The target is tellurite resistance protein TerB from Cytophagales, possibly a single domain of it.

Target sequence: MDSTTKKALLLLKSLIFHYHGLDEEEREMLEKTADSIQAKDEMEWANNFIAEDYLSAFKRSRQFLSKVFIRMNESDRVKYLMEVWEETHKKGYVTEMETTAILTLSKDWQVEKKFLERVKD

Starting nanobody, numbered sequentially along its chain: QVQLVETGGGLVQPGGSLRLSCAASGFNFIALDTGWARQVPGKGLEWVSYISLRGITYYQDSVKGRFTISRDNAKSTVYLQMNSLKPEDTAVYYCATRYIDVDEVSLKESWGQGTQVTVSS

Every structure and outcome here is computed, and none comes from a binding measurement.

## Variant 1

The binder's Val105, in CDR3, packs against target Leu103, Lys107, Glu112 and Leu116. What follows from changing valine 105 to glutamine?

Prediction: A large loss, with no reliable pose. A polar amide probably suits this leucine-lined helical surface poorly.

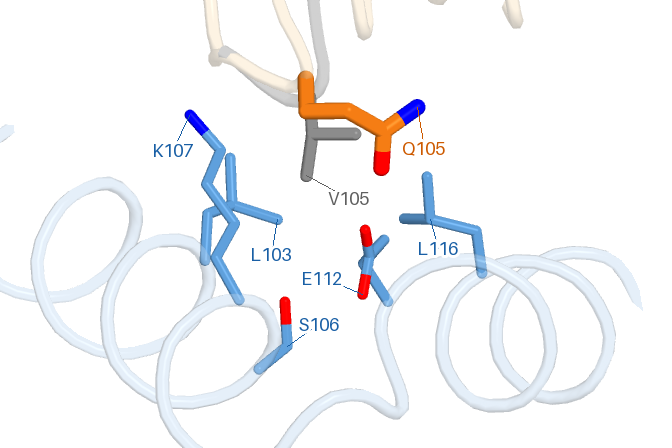
Valine 105 to glutamine, overlaid on the earlier pose near target Leu103 and Leu116, with the old side chain gray, the new orange and the target blue. The close-ups each come from a single predicted structure, whose polar contacts are dashed; the text goes by what most predictions agree on, which may be fewer bonds.

## Variant 2

The binder's Asn28, in CDR1, has no lasting target contact. Does asparagine 28 to serine matter?

Prediction: The variant ranks better and becomes the running best. Serine makes no steady contact either, and binder Glu104 and Val105 lose backbone hydrogen bonds to target Lys107, so contacts do not explain the gain.

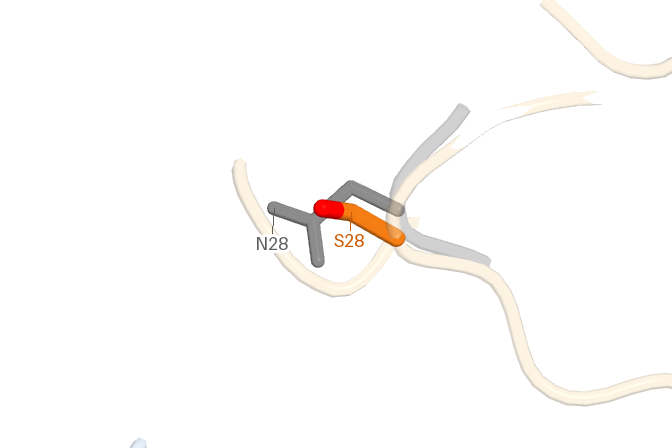
Asparagine 28 to serine, with no target residue close enough to draw.

## Variant 3

In CDR3, binder Arg98 rests on target Tyr93 and hydrogen-bonds to the Val94 backbone. How does arginine 98 to isoleucine fare?

Prediction: It ranks far worse. The binder docks differently, with Ile98 against target Met97. Isoleucine's side chain cannot donate the hydrogen bond that probably anchors the original pose.

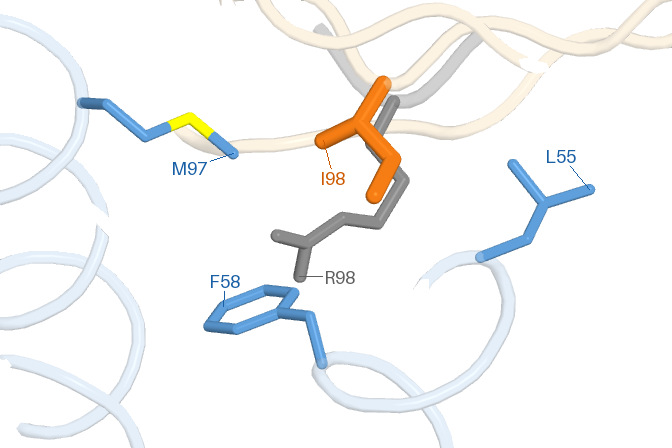
Arginine 98 to isoleucine near target Leu55, Phe58 and Met97, with the old binder overlaid on the new pose.

## Variant 4

Binder Tyr50 (CDR2) lies against target Tyr93, Asp103 (CDR3) grazes target Lys113, and Val105 occupies its helical patch. What do tyrosine 50 to phenylalanine, aspartate 103 to proline and valine 105 to leucine do together?

Prediction: Binding is reduced in the model. Leu105 keeps valine's partners, but Phe50 only brushes target Gly92, Pro103 has no steady contact, and binder Val102 loses its backbone bond to target Lys113. Proline may distort the loop, though no change is isolated.

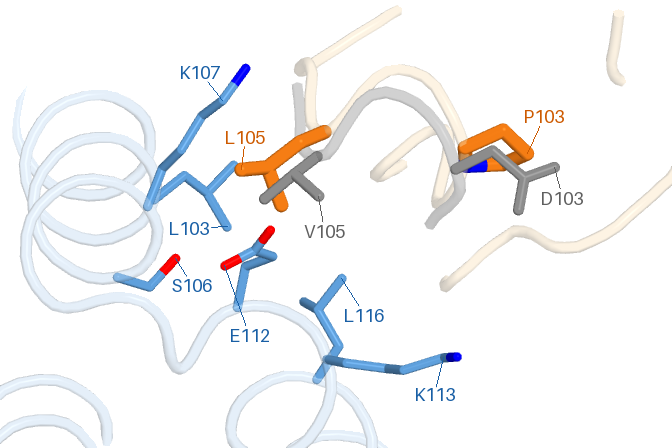
Valine 105 to leucine and aspartate 103 to proline near target Leu103, Lys113 and Leu116.

## Variant 5

The binder's Ile100, in CDR3, nestles against target Trp85, Leu103 and Leu116. What is the effect of isoleucine 100 to tyrosine?

Prediction: The variant underperforms badly in silico and finds no dependable pose. A hydroxyl-bearing ring is probably too bulky for this hydrophobic site.

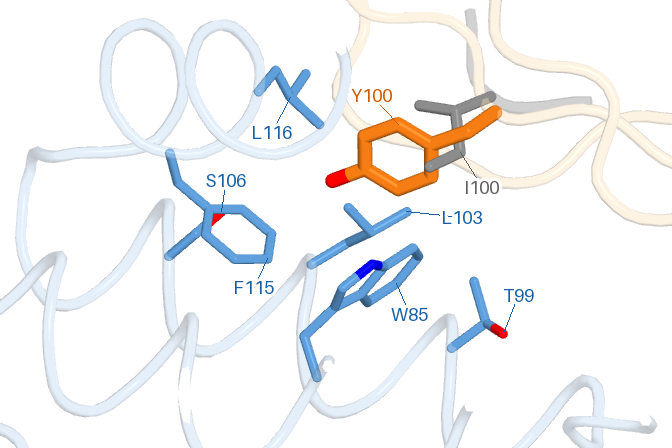
Isoleucine 100 to tyrosine, overlaid on the earlier pose near target Trp85, Leu103 and Leu116.

## Variant 6

Binder Ile30 (CDR1) contacts target Leu116, Val119 and Lys120, while Leu53 (CDR2) meets target His89. Binder Val102 (CDR3) touches target Leu116 and bonds through its backbone to Lys113. What about isoleucine 30 to methionine, leucine 53 to lysine and valine 102 to tryptophan?

Prediction: A large loss, without a trustworthy pose. Tryptophan's bulk or lysine's charge could be responsible, but the effects cannot be separated.

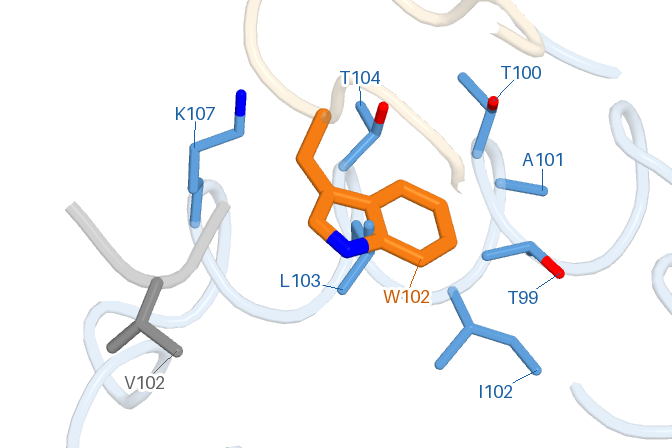
Valine 102 to tryptophan, overlaid on the earlier pose near target Thr100, Leu103 and Lys107.

## Variant 7

Binder Glu104, in CDR3, only skims target Lys107. What does glutamate 104 to aspartate do?

Prediction: The ranking is essentially unchanged, and the running best stays. Aspartate keeps the charge and the light contact, so length seems unimportant. Binder Val105 regains its backbone bond to target Lys107 as Val102 loses its own to Lys113.

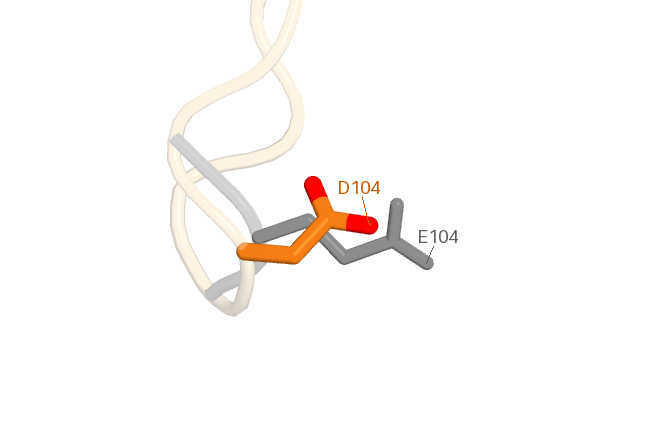
Glutamate 104 to aspartate, with no target residue in drawing range.

## Variant 8

In CDR2, binder Arg54 forms a salt bridge with target Glu86 and leans on His89, while binder Ile56 covers target Gly92. How do arginine 54 to serine and isoleucine 56 to leucine compare?

Prediction: They rank about level and are not kept. Ser54 grazes target His89, Leu56 grazes His89 and Gly92, and binder Tyr50 and Val102 each lose a contact. The salt bridge appears dispensable here.

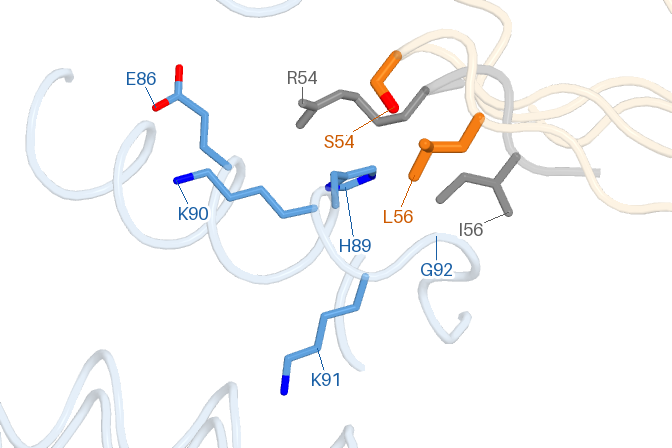
Arginine 54 to serine and isoleucine 56 to leucine near target Glu86, His89 and Gly92.

## Variant 9

Binder Ile30 and Val105 both pack against the target's Leu116 helix, and binder Arg54 pairs with target Glu86. What results from isoleucine 30 to aspartate, arginine 54 to valine and valine 105 to tyrosine?

Prediction: Modelled binding is sharply reduced, and no pose is credible. A charge against hydrophobic surface at 30 and crowding at 105 are both plausible causes.

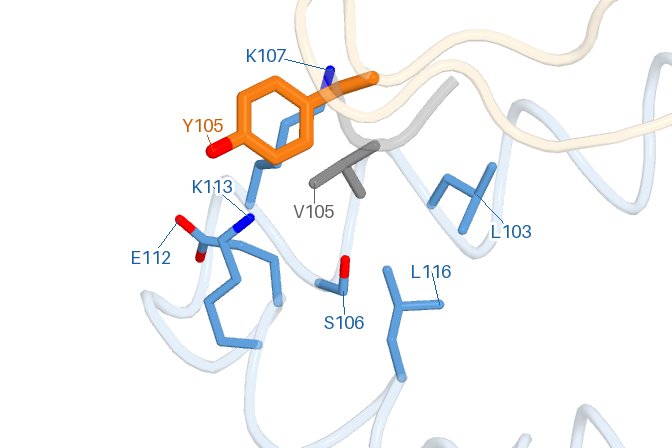
Valine 105 to tyrosine, overlaid on the earlier pose near target Leu103, Lys107 and Leu116.

## Variant 10

Binder Ser52 (CDR2) brushes target Gly92, and Leu107 (CDR3) sits on target Glu96 and Thr99. What comes of serine 52 to glycine with leucine 107 to valine?

Prediction: The pair ranks worse. Val107 keeps both partners, but Gly52 has no steady contact. Binder Ile100 picks up target Thr99, while Arg98 leaves Tyr93. Either smaller residue may loosen the fit.

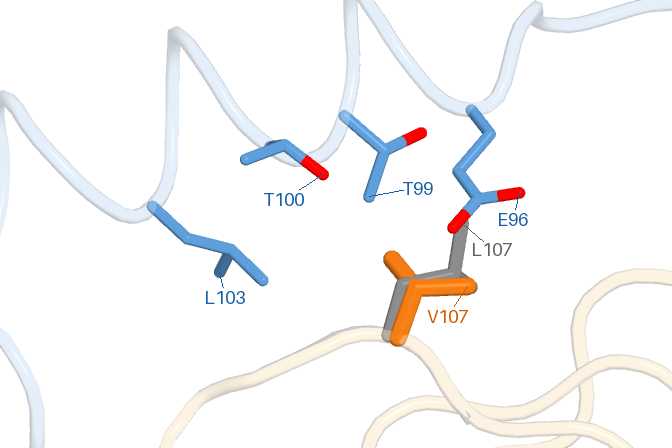
Leucine 107 to valine near target Glu96, Thr99 and Leu103.

## Variant 11

Neither Ala31 (CDR1) nor Tyr58 (CDR2) of the binder touches the target consistently. What happens with alanine 31 to isoleucine and tyrosine 58 to histidine?

Prediction: A gain, making this the running best. Ile31 remains out of steady contact, while His58 lightly meets the target loop at Gly92 and Tyr93. The smaller ring may fit there better, although either change could be responsible.

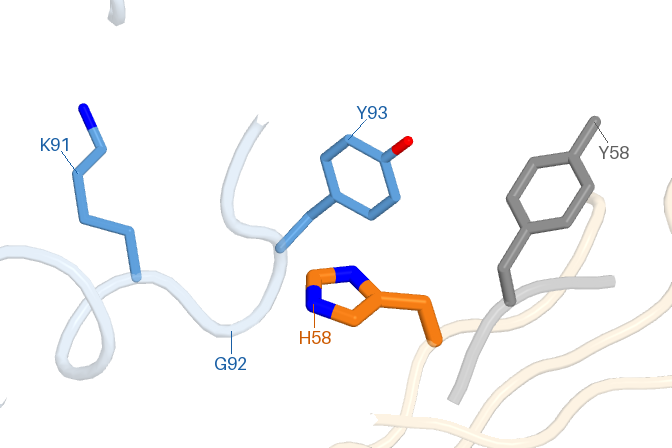
Tyrosine 58 to histidine near target Lys91, Gly92 and Tyr93.

## Variant 12

Binder Arg98 holds target Tyr93 and Val94, Val102 contacts target Leu116, and Glu104 skims target Lys107. How do arginine 98 to isoleucine, valine 102 to threonine and glutamate 104 to aspartate fare together?

Prediction: They rank far worse, with no convincing pose. Losing arginine is the likeliest cause, given variants 3 and 7.

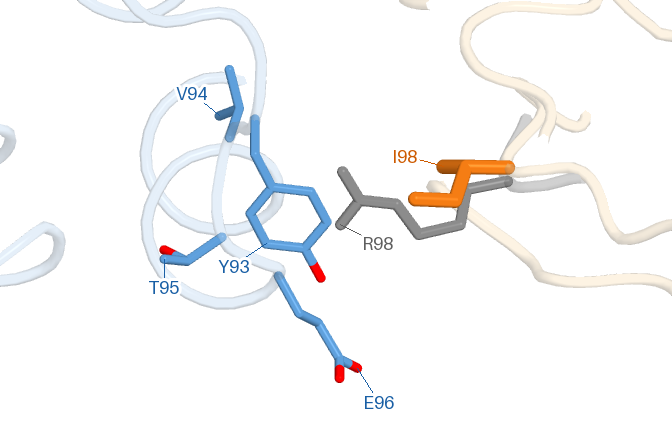
Arginine 98 to isoleucine, overlaid on the earlier pose near target Tyr93, Val94 and Glu96.

## Variant 13

Binder Arg98 still contacts target Tyr93 and the Val94 backbone. What does arginine 98 to isoleucine do alone in this running best?

Prediction: Again there is a large loss and no reliable pose. This change is enough to account for variant 12, which supports an anchoring role for arginine.

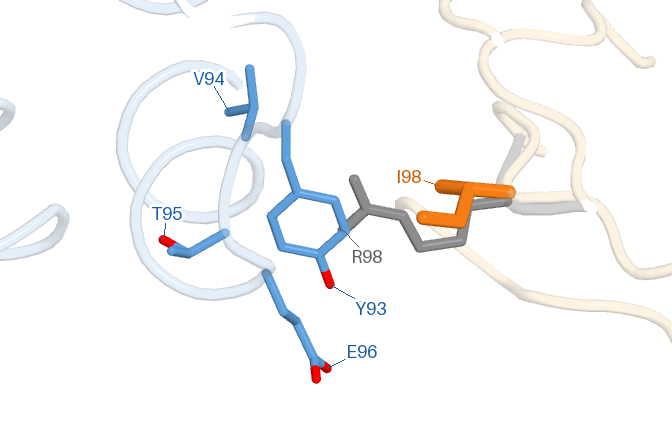
The single change arginine 98 to isoleucine, overlaid on the earlier pose beside target Tyr93 and Val94.

## Variant 14

In CDR3, binder Glu104 and Ser106 graze target Lys107 and Leu103, respectively. What follows from glutamate 104 to aspartate with serine 106 to threonine?

Prediction: Modelled binding is about unchanged, so neither is carried forward. Binder Asp104 and Val105 gain backbone bonds to target Lys107, and Thr106 brushes Leu103 and Lys107. These additions seem to count for little.

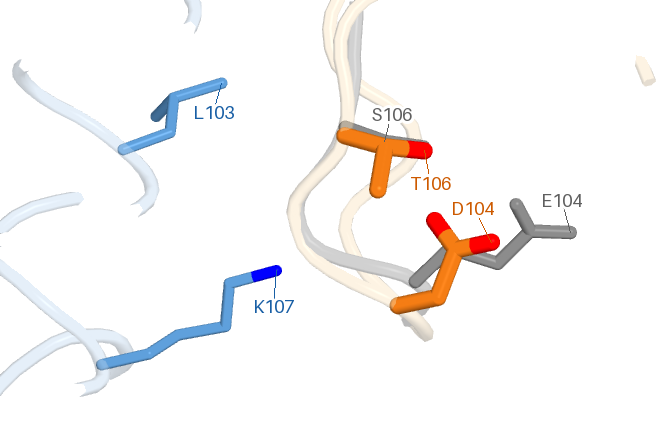
Glutamate 104 to aspartate and serine 106 to threonine near target Leu103 and Lys107.

## Variant 15

Binder Asp33 (CDR1) skims target Tyr93, Val102 rests on target Leu116, and Ser106 grazes target Leu103. What about aspartate 33 to glycine, valine 102 to threonine and serine 106 to threonine?

Prediction: The variant outperforms the running best in silico and replaces it. Gly33 has no steady contact, Thr102 keeps target Leu116, and Thr106 also brushes Lys107. Binder Leu32 now meets target Val94, Ile56 meets Lys91, and His58 bonds to the Lys91 backbone. Binder Ile30 loses target Val119, while Tyr50 and Arg98 leave Tyr93. Removing aspartate may let the target loop reseat, but credit cannot be assigned.

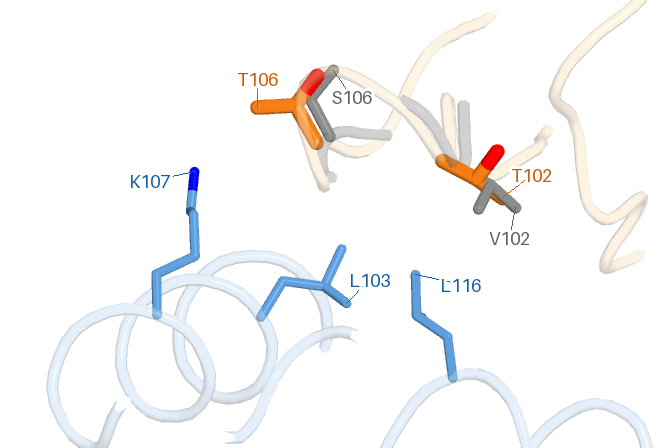
Valine 102 to threonine and serine 106 to threonine near target Leu103, Lys107 and Leu116.

## Variant 16

Binder Arg54 now hydrogen-bonds to the backbone of target Val119. What is the effect of arginine 54 to glycine?

Prediction: A large loss. Gly54 has no steady contact, and binder His58 loses its hold on target Lys91 and Tyr93, although Ile30 regains Val119. Since serine was tolerated in variant 8, either arginine's new bond matters more or glycine makes CDR2 too flexible.

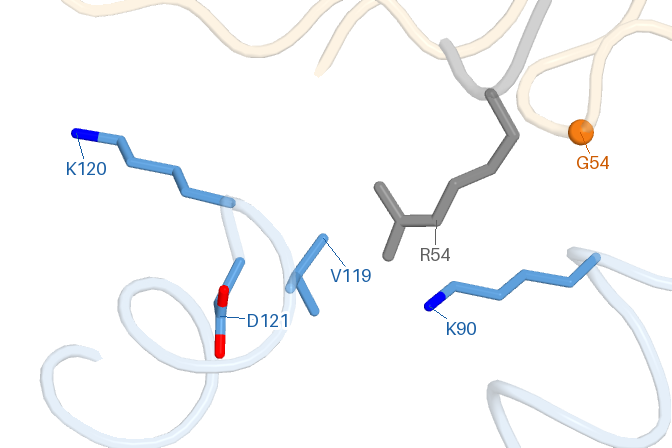
Arginine 54 to glycine near target Lys90, Val119 and Asp121.

## Variant 17

Binder Tyr50 lightly touches target Gly92 and Val94, while His58 hydrogen-bonds to target Tyr93 and the Lys91 backbone. How do tyrosine 50 to tryptophan and histidine 58 to glutamine fare?

Prediction: The ranking holds about even, and the running best stays. Gln58 keeps the bond to target Lys91 but gives up Tyr93, while Trp50 bonds to the Gly92 backbone, perhaps compensating.

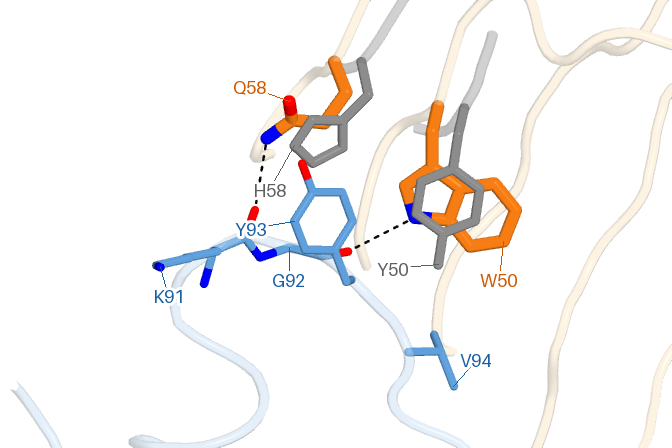
Tyrosine 50 to tryptophan and histidine 58 to glutamine near target Lys91, Gly92 and Tyr93.

## Variant 18

Binder Leu32 (CDR1) packs against target Trp85 and Val94, and Thr106 brushes target Leu103 and Lys107. What do leucine 32 to threonine and threonine 106 to arginine do?

Prediction: The variant ranks far worse. Thr32 only grazes target Trp85, and Arg106 only Leu103. Binder Ile56 loses target Lys91 and His58 loses Tyr93, though Leu53 gains His89. Weaker hydrophobic packing at 32 is a likely cause, but arginine may contribute.

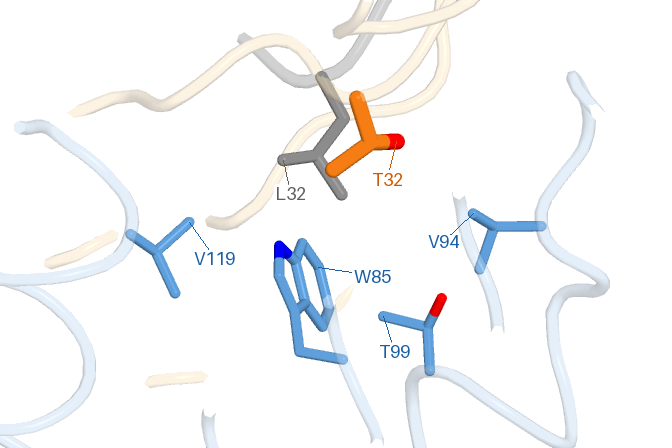
Leucine 32 to threonine near target Trp85, Val94 and Thr99.

## What the target wants

Variant 15 is the overall best, ranking far better than the start with a confidently modelled interface. It carries Ser28, Ile31, Gly33, His58, Thr102 and Thr106.

Final sequence: QVQLVETGGGLVQPGGSLRLSCAASGFSFIILGTGWARQVPGKGLEWVSYISLRGITHYQDSVKGRFTISRDNAKSTVYLQMNSLKPEDTAVYYCATRYIDTDEVTLKESWGQGTQVTVSS

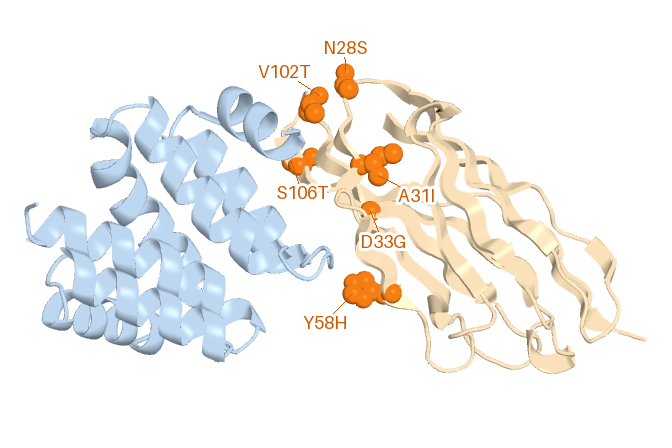
The final complex, with the target pale blue, the binder pale orange and side chains that differ from the start as orange spheres.

The predictions favor aliphatic side chains at binder positions 30, 32, 100 and 105, covering target Trp85, Val94, Leu103 and Leu116, with Leu107 against target Glu96 and Thr99. Valine or threonine serves at binder position 102.

They also favor hydrogen-bond donors facing exposed target backbone. Binder Arg98 bonds to target Val94 and forms a salt bridge with Glu96, Arg54 reaches target Val119, and His58 reaches target Lys91. Binder Ser52 and Ile56 cover target Gly92, and either acidic residue is tolerated at binder position 104.

The clearest changes to avoid in the binder, each a large predicted loss on its own, are glycine at 54, isoleucine at 98, tyrosine at 100 and glutamine at 105.